Recognition of a helical surface on MIX23 by a nanobody

An arginine, with a long stem to pack against and a charged tip that donates hydrogen bonds, projects from a largely helical site on Protein MIX23 of Strongyloidea. Glutamates and nonpolar side chains lie around it. All structures and binding effects described here come from calculation, not from experiment.

Target sequence, possibly a single domain: MSSSAQVDCKDLAAFMTRLGALRKADDSVIIELNDALPTQSFHPKNSRATCEHVGKRLAELQLERIALIERCLSENQQQENSVPQGTMEARLLRNTIRQIRAEFEVEEIIGARTRKAVDERCGKIF

Starting nanobody: QVQLQESGGGLVMTGGSLRLSCAVSGRSSRFYDKAWFRQAPGKEREFVSGMVAPGGSTYSADSVKDRFTISRDKTKNTVYLQMNSLKPEDTAVYYCAAGPPGYVGDGSPPENYAYWGQGTQVTVSS

The predicted pose of the binder on its target:
Amino acid sequence: MSSSAQVDCKDLAAFMTRLGALRKADDSVIIELNDALPTQSFHPKNSRATCEHVGKRLAELQLERIALIERCLSENQQQENSVPQGTMEARLLRNTIRQIRAEFEVEEIIGARTRKAVDERCGKIF
Amino acid sequence: QVQLQESGGGLVMTGGSLRLSCAVSGRSSRFYDKAWFRQAPGKEREFVSGMVAPGGSTYSADSVKDRFTISRDKTKNTVYLQMNSLKPEDTAVYYCAAGPPGYVGDGSPPENYAYWGQGTQVTVSS
């Protein structure tokens, strides 16, 4: 489970693969929510505990993805600063930086979707 | 760490309006839930209005929901509280707060927010 090796942020494909895996982790949490509600009869207190747990797990997962995006953005920006401007290498790094930065907007879309899913099952329990 | 700075408080007549601002900075701060709280002298800090990130859903306390509106400017990473039809009972120090994303329903207690601004005084005179 644990690995101390970090994704090589200079390898865009490796970054996208790791980010995609972390994004898929949301799916299993949503399946857990759907299995627990509404197909099972629970007291409102048990439903509240489930909703709080799912919300926290989704938040923690998203923060982990955001941390990955920020680290890789920072590392590529640092590398761009170390190469001469106007070179092909600098242009490739700017393109990589733009692609990594765009993943924040994808995270906003994902977060809105998962929040809606949680609200549909949990919105009236509080 | 996340830092919050409120501004826009002041003295206003009953029936008047004010717009409070909360400048937010820090790593990943755009993905934290934001809220306004207020504290009148001798009273406990109470929830006023909040915004869930991502997605931008908003919630307000019943006592202000027809008069106060929370909004944001994502490009400036700033959260606003538009306060209309102000009453003397709205007199308080208003605080901006931020916490990790999660399920909050129709407001959360202050203990769920890890980061707080210094506060801005709003005084509504008769």

Numbering runs sequentially along each chain, without an antibody scheme. Mutations are always in the nanobody, and the partners a residue touches are always in the target. Each design is built on and compared with the best so far, called the working design, which is initially the starting nanobody.

The first design carries p.Tyr103Arg in CDR3, where the tyrosine only grazes the target's Gly55, Arg115 and Phe126. The predicted effect is positive, and this becomes the working design. Arg103 forms a salt bridge with Glu52 and lies along the target's Gly55, Lys56 and Ala59, while the nanobody's Pro101 gains Gln62. A charged anchor in place of a loosely held ring probably explains the gain.

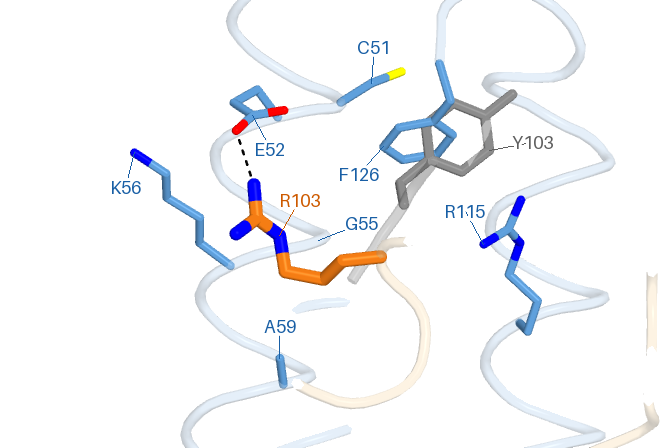
The p.Tyr103Arg site, with the old side chain gray, the new one orange, and target residues including Glu52, Lys56 and Ala59 blue. Only one of the repeated predictions is pictured each time, with dashes for its possible hydrogen bonds; the text follows the consensus of the predictions, so the two can differ.

In p.Ser28His/p.Arg103Asn/p.Asp106Phe, the CDR1 serine hydrogen-bonds to Glu70, the arginine pairs with Glu52, and the CDR3 aspartate brushes Phe126. The design ranks far lower. His28 rests on Ile66 and Glu70 and Phe106 on Arg115 and Ile125, but Asn103 has no stable partner. The added packing apparently cannot repay two lost polar anchors.

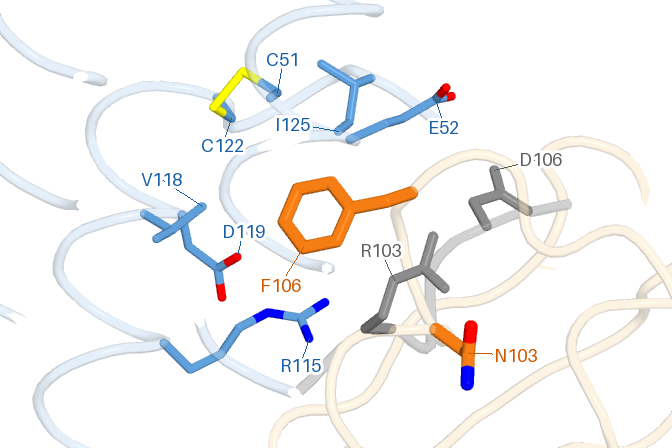
Mutations p.Arg103Asn/p.Asp106Phe near target Glu52, Arg115 and Ile125.

The mutation p.Val104Tyr replaces a CDR3 valine whose backbone bonds to Arg115. Its predicted effect is negative. The tyrosine reaches Cys51, Glu52, Val118, Cys122 and Ile125 and bonds to the Cys122 backbone, but the nanobody shifts, and its Pro101 leaves Ala59 and Gln62. The large ring seems to fit at the expense of its neighbours.

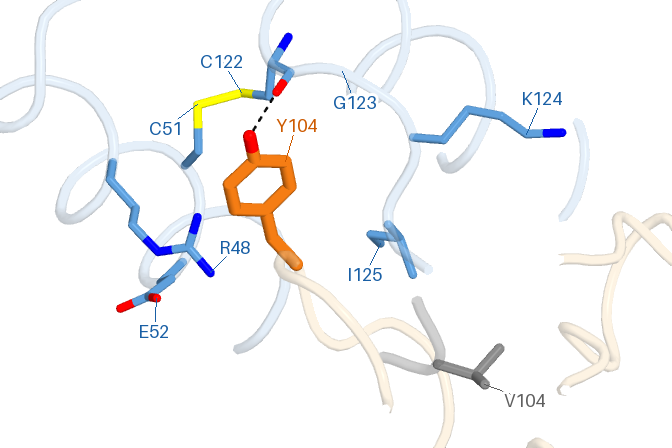
Mutation p.Val104Tyr near target Cys51, Glu52 and Cys122, with the old binder laid onto the new pose.

The same mutation recurs in p.Tyr32Leu/p.Pro101Phe/p.Val104Tyr, which also replaces a CDR1 tyrosine resting on Leu63 and the proline covering Ala59, Gln62 and Leu63. This design ranks lower. In a shifted pose, Leu32 loses steady contact, Phe101 meets the target's Gly55, Ala59 and Arg115, and Tyr104 packs only on Glu52. The nanobody's Asp33 gains a salt bridge to Arg115, but its Tyr59 and Gly102 lose their hydrogen bonds there, plausibly a poor trade.

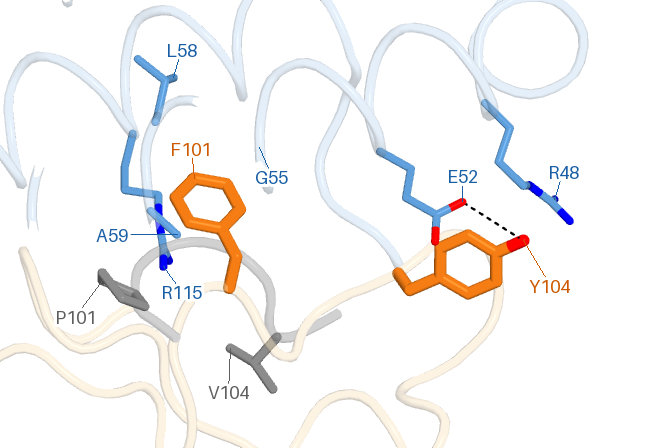
Mutations p.Pro101Phe/p.Val104Tyr near target Glu52, Ala59 and Arg115, with the old binder laid onto the new pose.

With p.Pro54Leu/p.Pro101Met/p.Asn112Ser, the changes fall on a CDR2 proline lying on Gly111 and Ala112, the CDR3 proline just described, and an asparagine at the edge of Glu52. The predicted effect is strongly negative. No reliable binding pose emerges, so contacts cannot be assigned. Removing two prolines may loosen both loops.

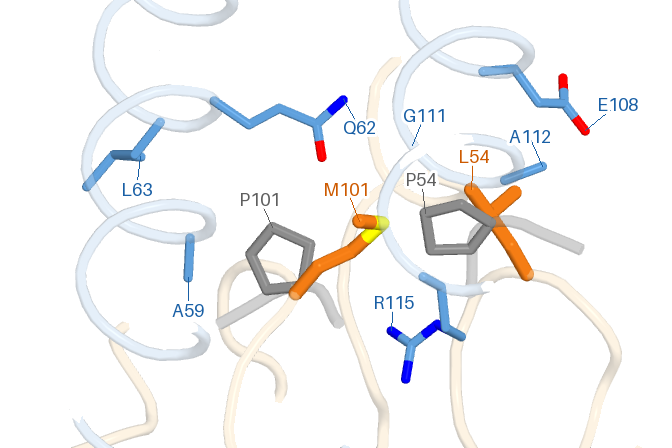
Mutations p.Pro54Leu/p.Pro101Met near target Gln62, Leu63 and Gly111.

In p.Gly105Leu, a side chain is added to a CDR3 glycine that skims Phe126. The design ranks lower. Leu105 hardly reaches Asp119, and although the nanobody's Asp33 pairs with Arg115, its Tyr59 lets go of that arginine and its Pro101 leaves Gln62. The loop may need glycine's small size or flexibility here.

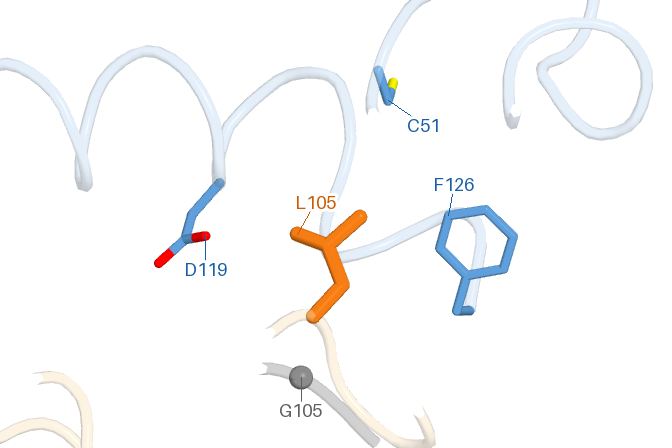
Mutation p.Gly105Leu near target Cys51, Asp119 and Phe126.

The design p.Arg27Lys/p.Ser28Leu/p.Arg103Lys alters two CDR1 residues, one packed against Glu70 and one hydrogen-bonded to it, along with the arginine bridging to Glu52. It ranks much lower. Lys27 pairs with Glu70 and bonds to Ser74, and Leu28 lies on Ile66 and Glu70, but Lys103 finds no lasting contact. Positive charge alone evidently does not secure that position, and the lost serine bond may add to the cost.

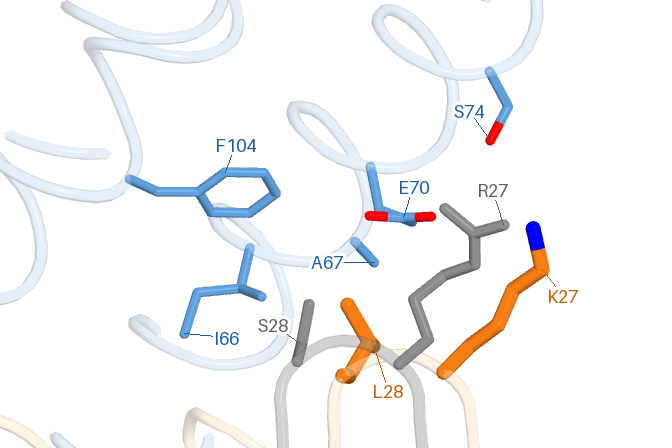
Mutations p.Arg27Lys/p.Ser28Leu near target Ile66, Glu70 and Ser74.

All three CDRs change in p.Phe31Ile/p.Tyr59Ile/p.Pro101Lys. The phenylalanine sits against Ile66, Phe104 and Glu107, the tyrosine bonds to Arg115 and Asp119, and the proline covers Ala59, Gln62 and Leu63. The predicted effect is negative and large, and the complex cannot be modelled with confidence. Three well-engaged residues go at once, so none can be singled out.

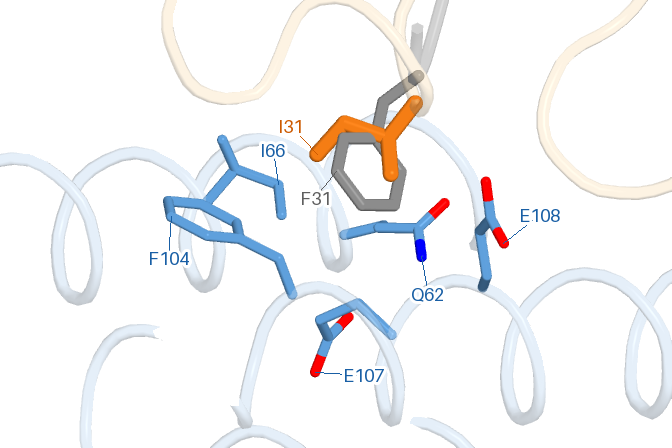
Mutation p.Phe31Ile near target Ile66, Phe104 and Glu107.

In p.Pro54Asn/p.Ser57Glu/p.Arg103Tyr, the proline lies on Gly111 and Ala112, the CDR2 serine has no steady partner, and the arginine holds Glu52. The result ranks higher and becomes the working design. Asn54 hydrogen-bonds to Gln62 while keeping Gly111, Glu57 pairs with Lys124 despite the like charge of nearby Asp119, and the restored Tyr103 rests on Lys56. The new CDR2 bonds probably outweigh the surrendered salt bridge, though their shares are unresolved.

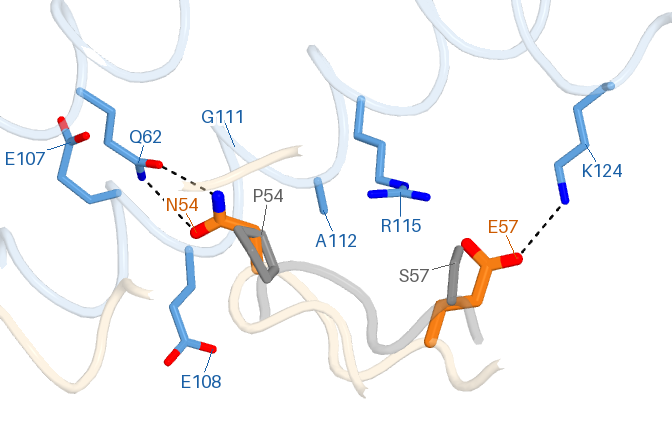
Mutations p.Pro54Asn/p.Ser57Glu near target Gln62, Gly111 and Lys124.

The mutation p.Val52Pro replaces a CDR2 valine that leans on Arg115. The predicted effect is roughly neutral, and the working design stays. The pose moves, bringing Pro52 onto Phe126 and the nanobody's Arg27 onto Leu73, Gln77 and Phe104. These gains seem to offset lost hydrogen bonds from its Tyr59 to Arg115 and its Ser28 backbone to Glu70.

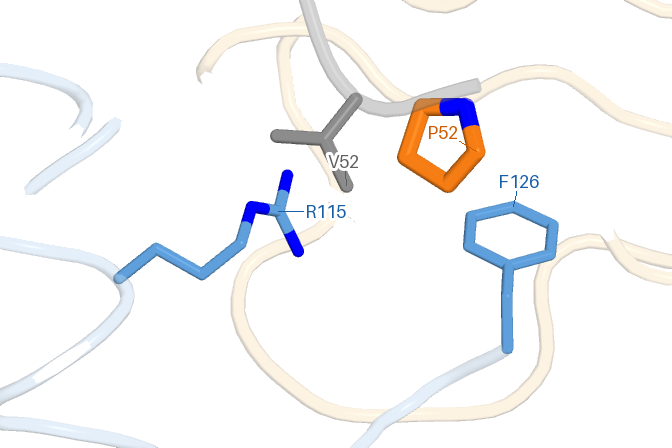
Mutation p.Val52Pro near target Arg115 and Phe126.

Three side chains shrink in p.Phe31Leu/p.Glu57Asp/p.Pro101Ala: the ring against Ile66, Phe104, Glu107 and Glu108, the glutamate paired with Lys124, and the proline on Ala59 and Leu63. The design ranks far lower. As the pose shifts, Leu31 misses Phe104, Asp57 has no stable partner, and Ala101 makes only glancing contacts. Each replacement may be too small to do its predecessor's job.

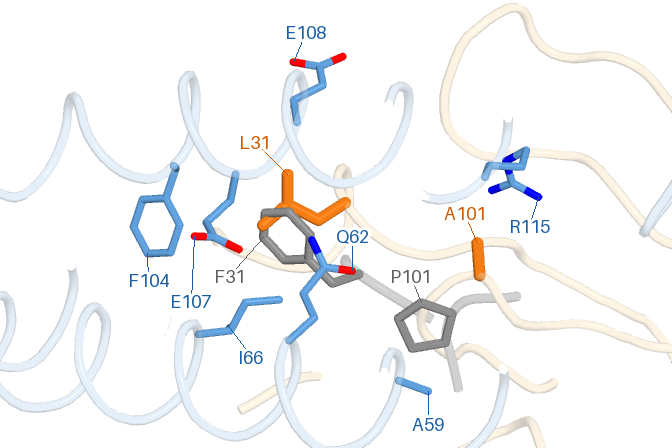
Mutations p.Phe31Leu/p.Pro101Ala near target Ala59, Ile66 and Phe104.

In p.Gly55Phe/p.Tyr59Thr/p.Gly102Leu, the nanobody's CDR2 glycine is just within reach of Glu108 and Ala112, the tyrosine bonds to Arg115, and the CDR3 glycine grazes that arginine. The predicted effect is negative. Phe55 packs on Ala112, Thr59 on Phe126, and Leu102 on Ile125, with a backbone bond to Arg115. The pose shifts, however, and losing the hydrogen bonds of the nanobody's Asn54, Tyr59 and Val104 may cost more than the packing returns.

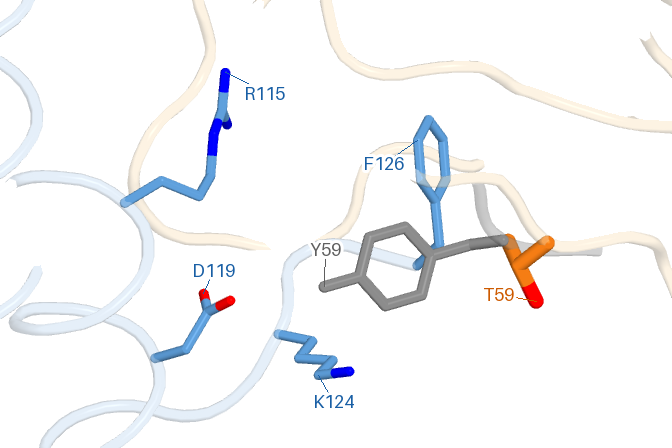
Mutation p.Tyr59Thr near target Arg115, Asp119 and Phe126.

The design p.Tyr32Phe/p.Pro100Arg/p.Gly102Ser changes the tyrosine on Leu63 and two CDR3 residues in faint contact with Ala59 and Arg115, respectively. It ranks higher and is carried forward as the working design. In an adjusted pose, Phe32 nearly leaves Leu63, Arg100 packs against it, and Ser102 bonds to Arg115 through both backbone and side chain. The nanobody's Pro101 also regains Gln62, and its Tyr103 reaches Leu58. A closer hold on Arg115 is a likely contributor, but no mutation is tested alone.

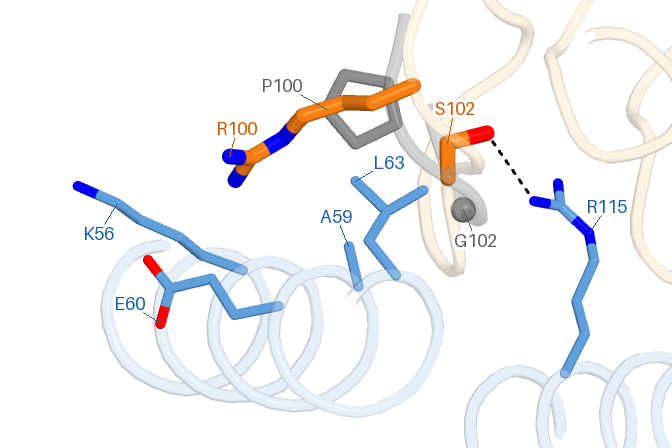
Mutations p.Pro100Arg/p.Gly102Ser near target Ala59, Leu63 and Arg115.

With p.Pro101Ser, the only change is to the proline now seated on Gln62 and Leu63. The predicted effect is strongly negative. Ser101 makes a backbone bond to Arg115, but the nanobody moves, its Asn54 losing Gln62 and its Tyr59 losing Arg115. Proline's rigid, nonpolar ring probably sets the loop in place, which fits the lower rank of every design replacing it.

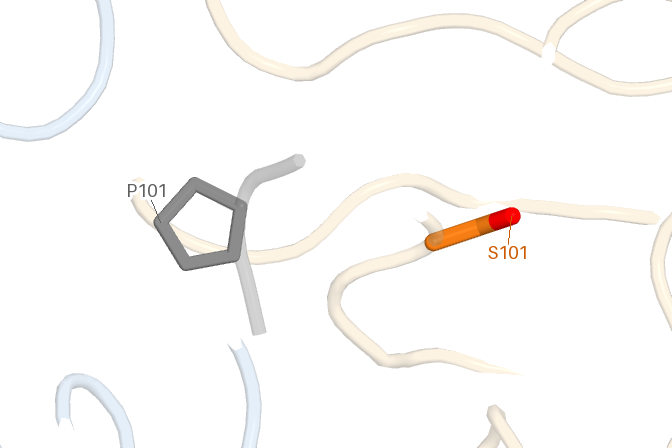
Mutation p.Pro101Ser, with the old binder laid onto the new pose and no target residue close enough to be drawn.

In p.Asn54Phe/p.Arg100Pro/p.Val104Gly, the asparagine bonds to Gln62 and touches Gly111 and Arg115, the arginine lies on Leu63, and the valine packs on Cys51 and Phe126. The design ranks much lower. Phe54 covers Gln62, Glu108 and Gly111 without a hydrogen bond, while Pro100 and Gly104 scarcely meet the target. The nanobody's Phe31 also loses Glu107 and Glu108, suggesting a loosening across all three loops.

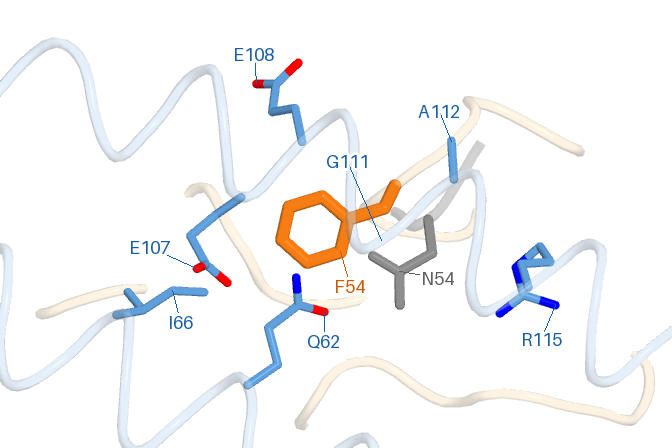
Mutation p.Asn54Phe near target Gln62, Glu108 and Gly111.

The design p.Phe31Arg/p.Gly55Ile/p.Gly105Glu replaces the ring on Ile66, Phe104, Glu107 and Glu108, a glycine that brushes Ala112, and a glycine whose backbone now bonds to Arg115. A large negative effect is predicted, with no trustworthy pose. Contacts therefore offer no explanation, although a charge on a largely nonpolar patch and bulk in place of glycines could each interfere.

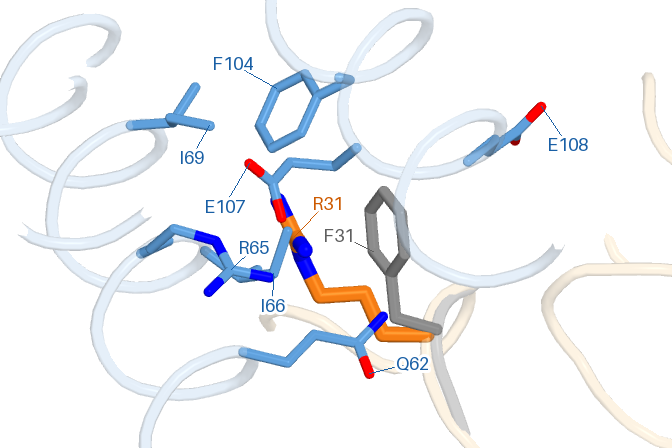
Mutation p.Phe31Arg laid onto the earlier pose, near target Ile66, Phe104 and Glu107.

In p.Ser28Lys/p.Asn54Tyr/p.Val104Leu, larger residues replace the serine bonded twice to Glu70, the asparagine bonded to Gln62, and the valine on Cys51 and Phe126. The design ranks far lower. Lys28 pairs with Glu70, Tyr54 retains a bond to Gln62, and Leu104 meets Cys51, Glu52 and Val118. These contacts look reasonable, but the nanobody's Pro101 loses Gln62 and its Ser102 side chain releases Arg115, so the extra bulk may unsettle CDR3.

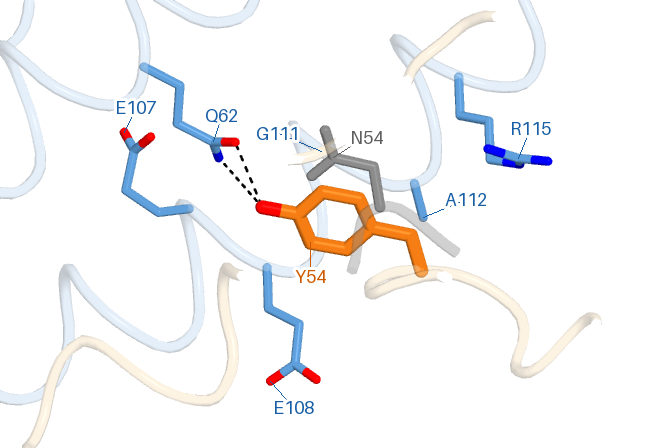
Mutation p.Asn54Tyr near target Gln62, Glu108 and Ala112.

On its own, p.Asn54Phe removes the amide that bonds to Gln62 and lies against Gly111 and Arg115. The predicted effect is negative. Phe54 packs on Gln62, Glu108 and Gly111, and the nanobody's Glu57 pairs with Arg115, but its Pro101 loses both Gln62 and Leu63. Since the tyrosine design keeps a hydrogen bond and also ranks lower, size probably matters here as well as polarity.

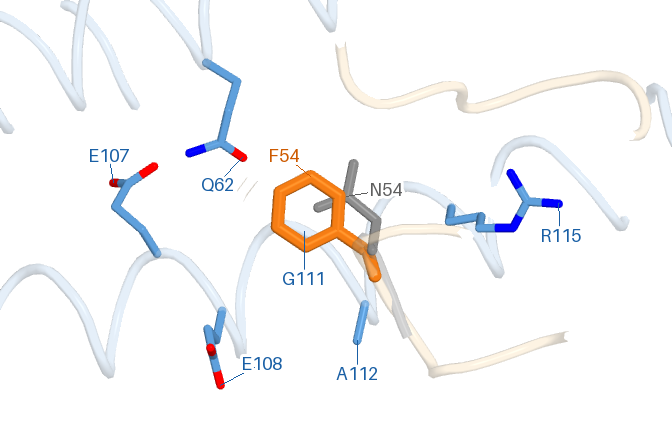
Mutation p.Asn54Phe alone, near target Gln62, Gly111 and Arg115.

The best design overall is therefore p.Tyr32Phe/p.Pro54Asn/p.Ser57Glu/p.Pro100Arg/p.Gly102Ser, with position 103 back to its original tyrosine. It ranks far higher than the starting nanobody, and its interface is predicted with confidence.

Final nanobody: QVQLQESGGGLVMTGGSLRLSCAVSGRSSRFFDKAWFRQAPGKEREFVSGMVANGGETYSADSVKDRFTISRDKTKNTVYLQMNSLKPEDTAVYYCAAGRPSYVGDGSPPENYAYWGQGTQVTVSS

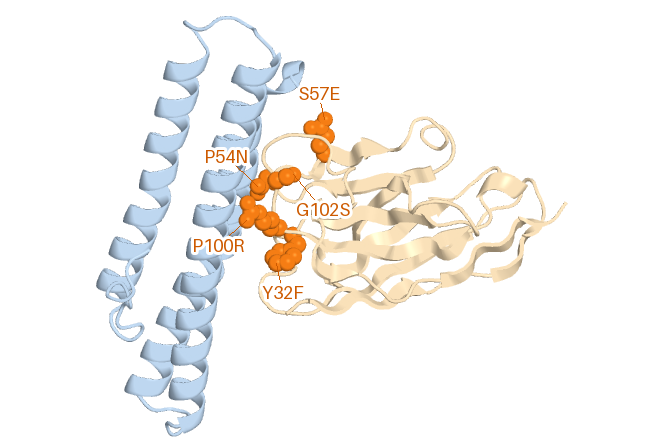
The whole final complex, with the target pale blue, the nanobody pale orange, and side chains that differ from the start as orange spheres.

The predictions favor a binder that surrounds the target's Arg115 with uncharged partners: hydrogen bonds from Tyr59, Ser102 and the Gly105 backbone, and packing from Val52, Asn54 and Tyr103. In the final pose, that last tyrosine also spans the target's Gly55, Leu58, Ala59, Thr114 and Val118 and bonds to Gln62. The target's Gln62 and Leu63 are best served by proline at binder position 101, flanked by Arg100 on the leucine and a compact polar residue at 54 on the glutamine. A mid-sized nonpolar valine at 104 suits Cys51 and Phe126.

In CDR1, the favored residues are an aromatic ring at 31 for Ile66 and Phe104 and a small hydrogen-bonding side chain at 28 for Glu70, though both are varied only alongside other mutations. The unvaried Arg30 pairs with the target's Glu105 and Glu108. The clearest things to avoid are replacing Pro101, placing large rings at 54 or 104, and adding bulk at 105. On this surface, extra packing tends to rank lower when it displaces contacts already made with Gln62 and Arg115.